# Mutations in a minibinder against ribonuclease VapC

The binder covered a largely nonpolar surface of ribonuclease VapC from an Acidobacteriota bacterium, formed by helical side chains and neighbouring loop and strand residues. All structures were computed, and every binding outcome is a prediction from a modelled interface, not a measurement.

Target sequence: MNARYLLDTSAASYAITKKSLAFDHHVAKVPMAEIGVSTVTEGELRYGLARRPSPALQATIDTFLLAVTVFPWDSEAAHHYGDLRAGLERLGQLLGSMDMMIAAHALSLGLTLISSDVAFKRIKHLKVEDWTK

Starting binder, 74 residues: MSRYNKDLKAAQEFVKLFSELKKGDSEENKKLLKELDPVKKEFRKVVKNGDGDGALEKVKEKLNKVQKKFKKLQ

Predicted starting complex, target first:
């Protein structure tokens, strides 16, 4: 598998909306085969479209999802999620449920999580890069 | 143009053609939509595995063939 990076939902939104020049410069240097998203992120993007339908937004989201690898959130992700959630709970450091699902997915795939949310840096063994800088 | 931007542009062309074909309800449009199914599967393989041996260009050629058929229906 050629993927190296898993974008969280906010990073995927930057890729779609092009609101960050730094993010755009980073992503332009990376082969498409190295970039992926979780089906958790796909669900969030499709929820956003379902709330406020727009043919232009539909086309933009469909284009993005065709251009990157979409990883199904599977049983391996679920094993990592259970361990991650229990560990963070003991430390009083829980994240949002979907954030923990995405982090667990990156851990299960051995991918670097692309996010500007510093809370992810609290997660042991998770590699995190912020492409907005 | 970077590799990511080339792939994104090819994806954009696919989505645009697919959307235009979905607007019509003719049997010809439905046939062309079915011709896009294998093109989409090949595109996903290029995304997942990389652009070895000109794989992206071959997908773009197949997409262009469907687009030319659609233009003849206009």
């Amino acid at each position: 598998m050629n993927a190296r990076y898993l974008l969280d939902t906010s990073a995927a939104s930057y890729a779609i909306t092009k609101k960050s020049l730094a993010f755009d410069h980073h992503v332009a240097k990376v082969p498409m085969a190295e970039i992926g998203v979780s089906t958790v992120t796909e669900g969030e993007l499709r929820y956003g479209l379902a709330r406020r339908p727009s043919p232009a937004l539909q086309a933009t989201i469909d284009t993005f999802l065709l251009a990157v690898t979409v990883f199904p959130w599977d049983s391996e992700a679920a094993h990592h999620y259970g361990d991650l959630r229990a560990g963070l709970e003991r430390l009083g450091q829980l994240l949002g449920s979907m954030d923990m699902m995405i982090a667990a997915h990156a851990l299960s795939l051995g991918l670097t999580l692309i996010s500007s949310d510093v809370a992810f840096k609290r997660i042991k063994h998770l590699k995190v890069e912020d492409w907005t800088k | 143009m970077s590799r990511y931007n080339k792939d994104l542009k090819a994806a954009q062309e696919f989505v645009k053609l697919f959307s235009e074909l979905k607007k019509g309800d003719s049997e010809e449009n439905k046939k062309l939509l079915k011709e896009l199914d294998p093109v989409k599967k090949e595109f996903r393989k290029v995304v997942k595995n990389g652009d070895g041996d000109g794989a992206l260009e071959k997908v773009k050629e197949k997409l262009n063939k469907v687009q030319k058929k659609f233009k003849k229906l206009q």

In the binder's first helix, Y4 lay against target V27, M32 and I35, while L8, A11, F14 and V15 covered target A59, D62, T63, L66 and A67. In the second helix, F43 and R44 met target L66, V47 met target A67 and V68, and N49 made a backbone hydrogen bond with target N2. Each step mutated the running best, initially this design.

## Step 1: Y4F and F43L

The binder with Y4F and F43L was a stronger predicted hit than the running best, and both mutations were carried forward. Lacking the hydroxyl, F4 kept the tyrosine's contacts and added target A28. The smaller L43 still met target L66, now joined by binder K40, although binder S2, R3 and L8 lost packing contacts. This comparison could not credit either mutation separately.

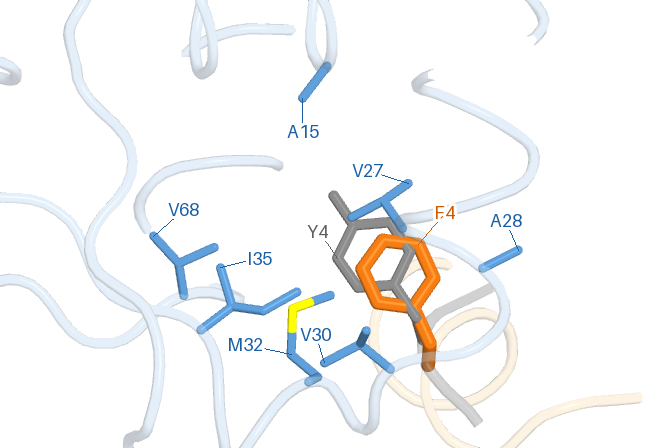
Y4F near target V27, A28, M32 and I35, with the old side chain gray, the new one orange and target residues blue. Throughout, dashed lines are the polar contacts of just the one model drawn; the discussion ignores those that don't recur across predictions.

## Step 2: A11P and R44H

After A11P and R44H, the binder showed a large predicted loss in affinity, and the pair was discarded. Both original residues had rested on target L66, whereas the variant could not be placed reliably. Proline may have disrupted the first helix, but histidine's shorter reach could also have contributed.

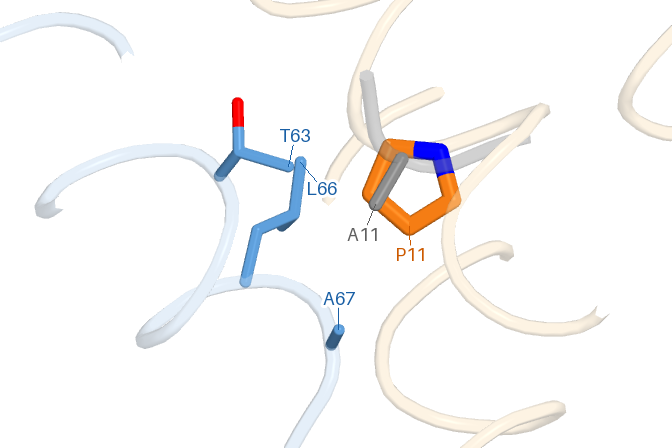
A11P beside target T63, L66 and A67.

## Step 3: F4Y

According to the structural model, F4Y greatly decreased binding, so F4 stayed. The phenylalanine had contacted target V27, A28, M32 and I35; with tyrosine, no dependable binding arrangement emerged. This variant was the starting design plus F43L, suggesting that leucine alone had not produced the gain in step 1.

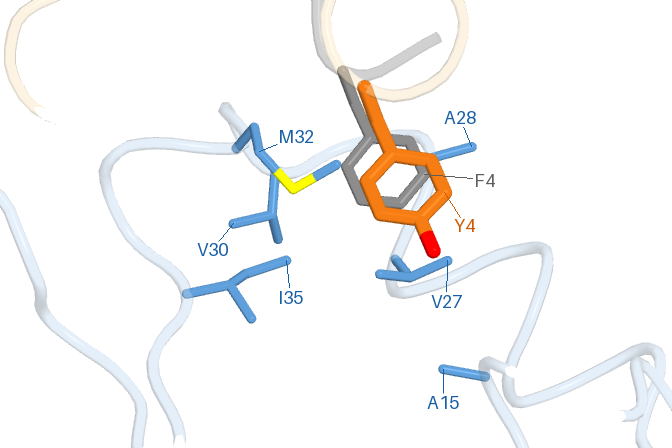
F4Y among target V27, A28, M32 and I35.

## Step 4: Q12E and R44K

The binder with Q12E and R44K was predicted to underperform the running best and was set aside. Binder position 12 only grazed target T63 with either side chain, and K44 met target L66 as arginine had. Binder F4 lost target A28, but the contacts did not show whether the new acid or the missing guanidinium group was responsible.

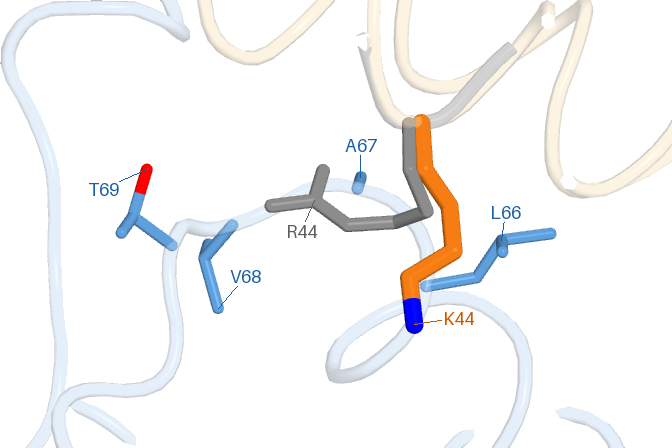
R44K near target L66, A67, V68 and T69.

## Step 5: G50K

Once G50K was introduced, the design became a much weaker binder in the model, and glycine was retained. This loop residue had only brushed target N2 and A33. Lysine packed against both and formed a salt bridge with target E34, but binder N49 lost its backbone hydrogen bond with N2. Glycine may have allowed a backbone shape worth more than an exposed ion pair.

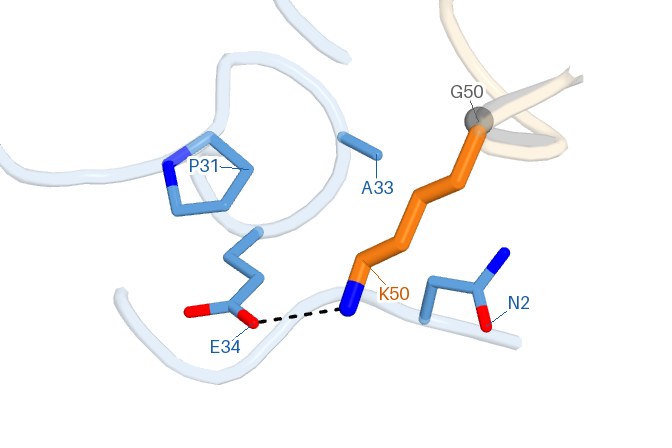
G50K near target N2, A33 and E34.

## Step 6: K48H

The binder with K48H was a stronger predicted hit and became the running best. Late in the second helix, lysine had made only glancing contact with target N2, A33 and T69. Histidine packed against target V68 and T69, hydrogen-bonded to the target backbone at L66, A67 and V68, and made a backbone hydrogen bond with N2. Binder V47 also gained target A67. The compact ring, able to donate and accept hydrogen bonds, probably suited this exposed backbone better than a flexible lysine.

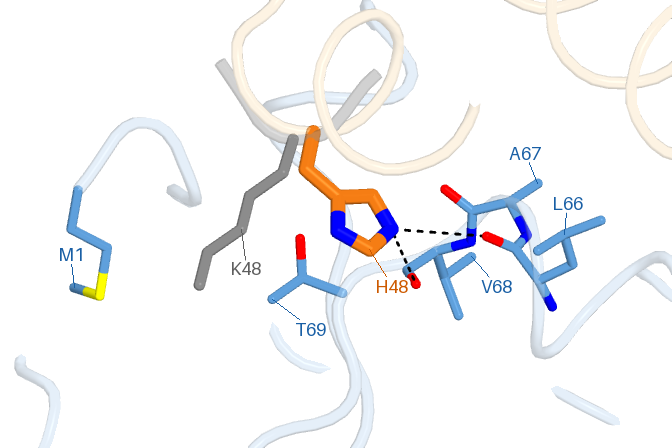
K48H alongside target L66, A67, V68 and T69.

## Step 7: N5E

After N5E, predicted affinity fell far below the running best, and the mutation was dropped. Binder position 5 remained peripheral, trading a light touch on target A28 for one on target K18. Binder R44 replaced H48 in hydrogen bonding to the backbone of target L66, while binder F4 lost target A28 and binder D7 lost target M32. The cost therefore seemed indirect.

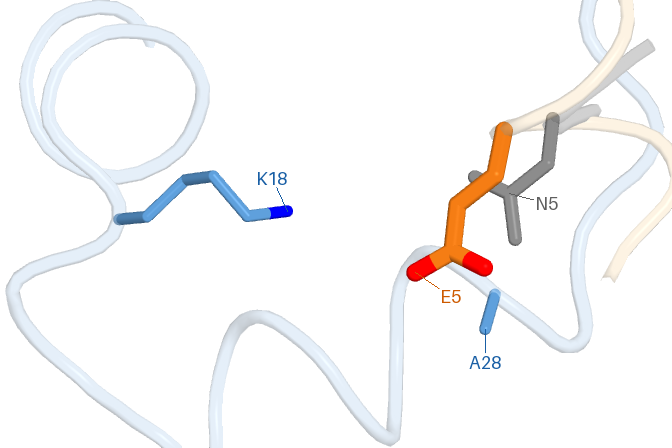
N5E near target K18 and A28.

## Step 8: F4Y

According to the model, F4Y decreased binding with H48 now present, and F4 was kept. Tyrosine retained target V27, M32 and I35 but lost A28. In this background, which still carried L43, the hydroxyl may have made the ring harder to seat.

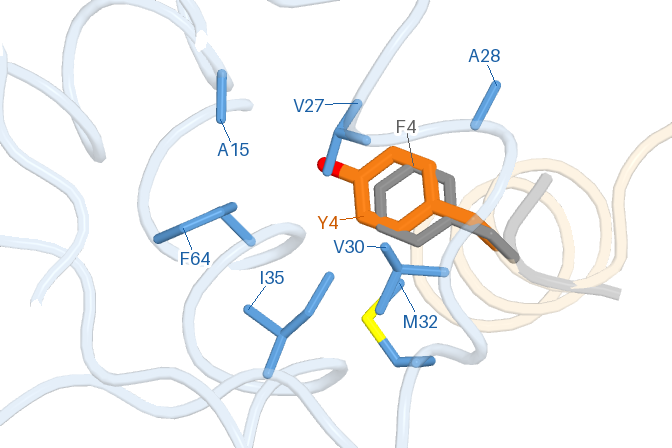
F4Y with target V27, A28, M32, I35 and F64.

## Step 9: H48M

The binder with H48M was predicted to underperform the running best by a wide margin, so histidine remained. H48 had engaged target N2 and the stretch from L66 to T69, whereas the variant's position was uncertain. Methionine cannot reproduce the ring's hydrogen bonds, suggesting that nonpolar bulk was insufficient here.

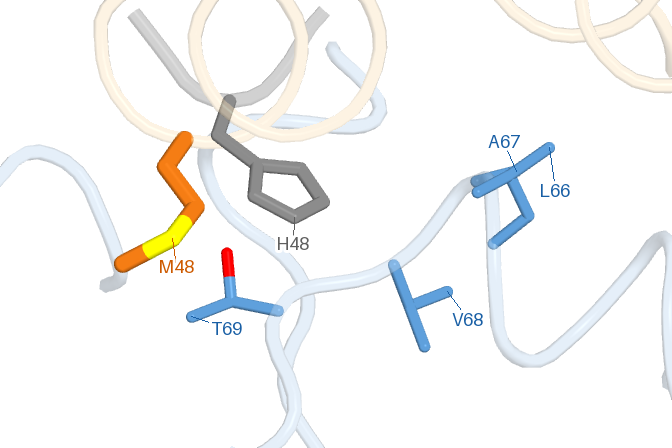
H48M next to target L66, A67, V68 and T69.

## Step 10: P38A and K40Y

With P38A and K40Y, the design became a far weaker predicted binder, and neither mutation was kept. In the second helix, P38 had made no consistent target contact, while K40 had leaned on target L66. The variant had no reliable placement, leaving altered helix geometry and crowding by tyrosine as possible causes that could not be separated.

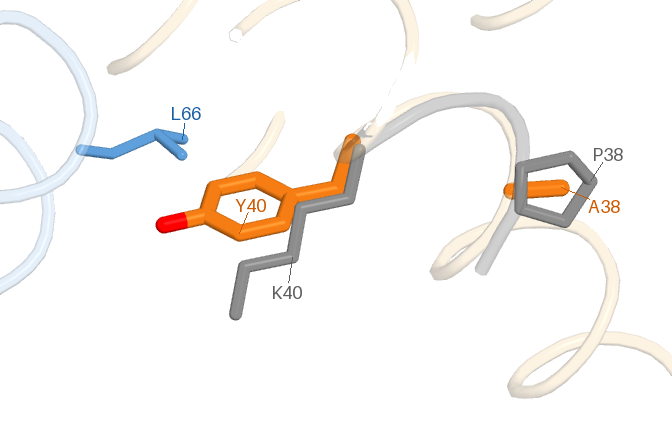
K40Y and P38A with target L66, the variant superimposed on the earlier design's pose.

## Step 11: D7W

The binder with D7W was a much weaker predicted hit and was discarded. Aspartate had lain against target M32, but tryptophan met target L66 and A67 as the binder shifted. Binder H48 gained target A33, while binder F4 lost target V27, A28 and I35. The bulky indole apparently found nonpolar surface at the expense of the existing aromatic anchor.

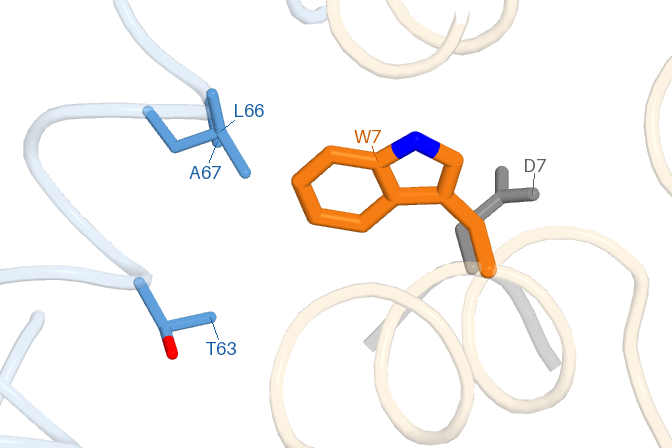
D7W near target T63, L66 and A67, with the old binder superimposed on the new pose.

## Step 12: V47A

After V47A, the binder showed a steep predicted loss in affinity, and valine stayed. V47 had spanned target M32 and A67; with alanine, the model could not settle on a complex. Removing the branched side chain probably left a gap between these nonpolar residues.

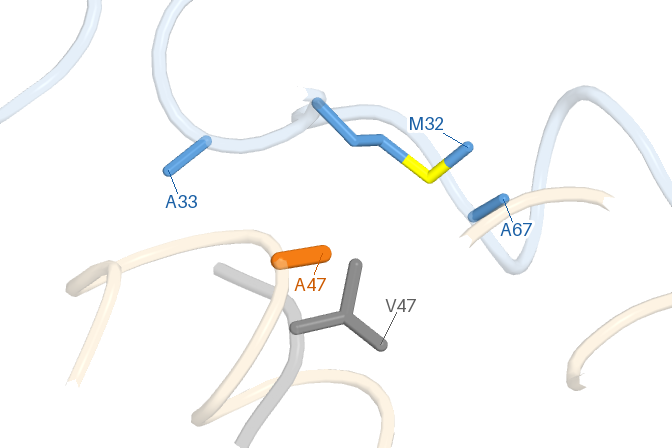
V47A near target M32, A33 and A67.

## Step 13: F4G

According to the model, F4G sharply decreased binding, and it was not adopted. The ring had covered target V27, A28, M32 and I35, and no convincing complex was found without it. Glycine removed that packing surface and may also have loosened the first helix.

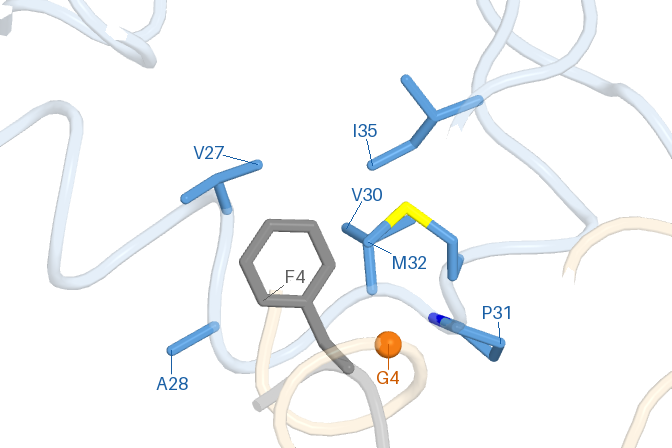
F4G near target V27, A28, M32 and I35, with the variant overlaid on the earlier design's pose.

## Step 14: A11S

The binder with A11S was predicted to fall far short of the running best, so alanine was retained. Both side chains touched target L66, and the contacts did not explain the loss. Burying a hydroxyl against leucine, or serine's lower helix propensity, may have been costly.

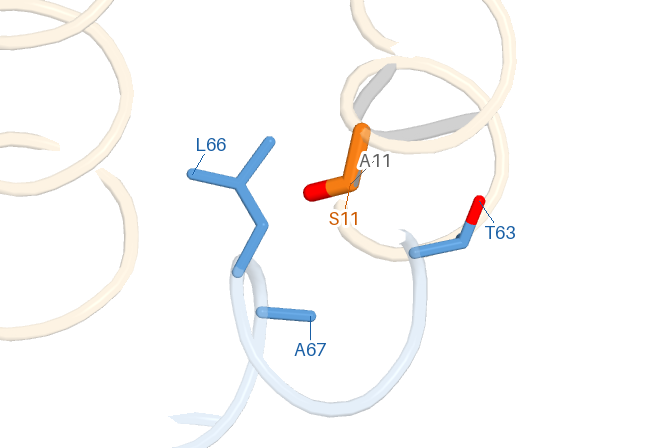
A11S beside target T63, L66 and A67.

## Step 15: L43F

Once L43F was introduced, the design became a tighter predicted binder, and the mutation was carried forward. Leucine by now barely reached target L66, whereas phenylalanine packed against it. The larger ring probably filled this space better, even though binder V47 lost target A67 and binder H48 lost its hydrogen bond to the L66 backbone.

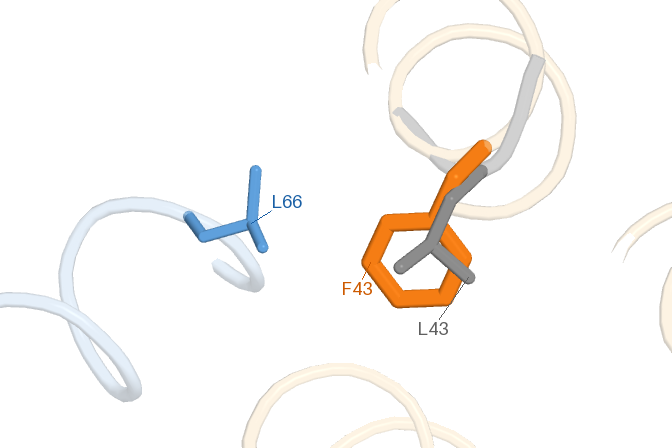
L43F beside target L66.

## Step 16: F4Y

The binder with F4Y was a stronger predicted hit and became the running best. Both rings contacted target V27, A28, M32 and I35, so the contacts offered no explanation. The background differed from that of step 8 only by F43, suggesting that the preferred ring at binder position 4 depended on packing at position 43.

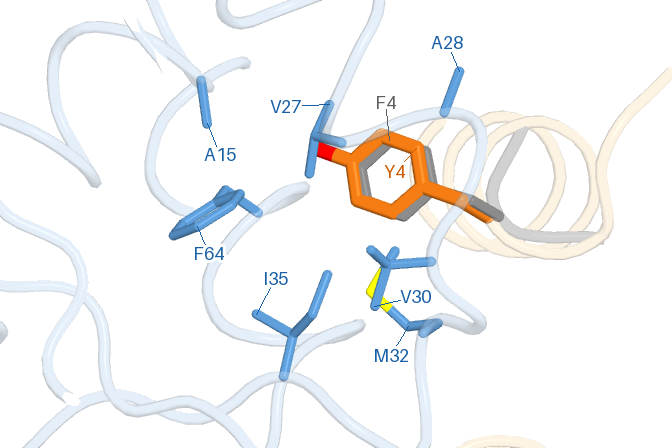
F4Y with target V27, A28, M32, I35 and F64.

## Step 17: N5E

After N5E, the binder showed approximate parity in predicted affinity with the running best, which was left unchanged. Asparagine and glutamate both merely skimmed target A28. The loss seen in step 7 thus appeared specific to the earlier background, with F4 and L43.

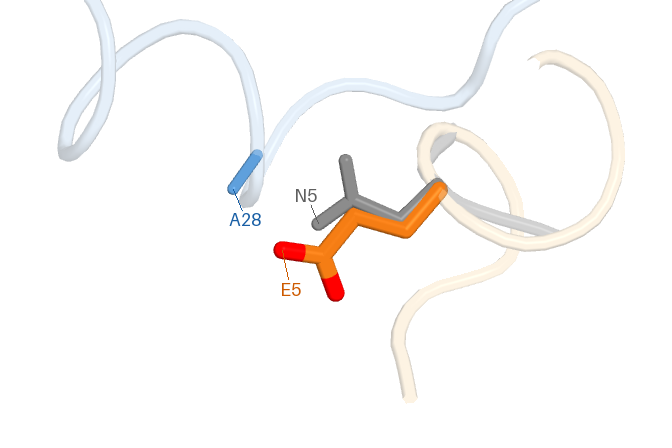
N5E near target A28.

## The resulting design

The overall best design came from step 16: MSRYNKDLKAAQEFVKLFSELKKGDSEENKKLLKELDPVKKEFRKVVHNGDGDGALEKVKEKLNKVQKKFKKLQ

Its interface was modelled with confidence, and its predicted binding was far stronger than that of the starting design. Because positions 4 and 43 had reverted, K48H was the only net mutation.

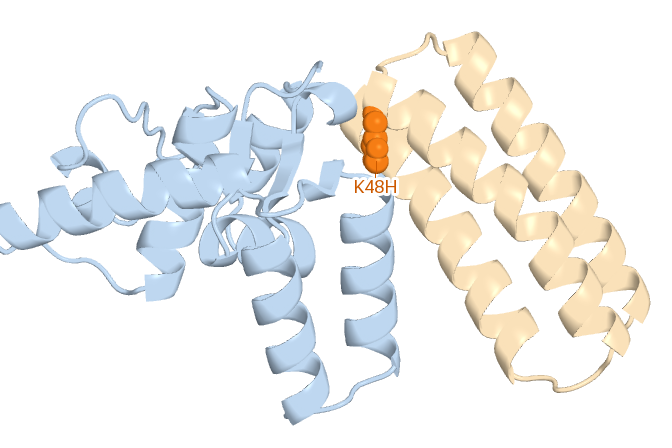
The final complex, with the target pale blue, the binder pale orange and the side chain differing from the start shown as orange spheres.

## What the target favored

The predictions favored an aromatic ring at binder position 4 against target V27, A28, M32 and I35: tyrosine when paired with F43, phenylalanine when paired with L43. They favored histidine at position 48, hydrogen bonding to the target backbone at A67 and V68, and valine over alanine at position 47, against target M32. Around target L66, the best design placed a small nonpolar A11 and an aromatic F43, supported by binder F14, K40 and R44. Binder L8 and V15, never varied, covered target T63.

The predictions argued against stripping nonpolar bulk from binder positions 4 or 47, placing tryptophan at 7 or serine at 11, and replacing H48 with methionine or G50 with lysine. New contacts, even a salt bridge, were not favored when they came at the expense of the aromatic anchor or the backbone hydrogen bond between binder N49 and target N2.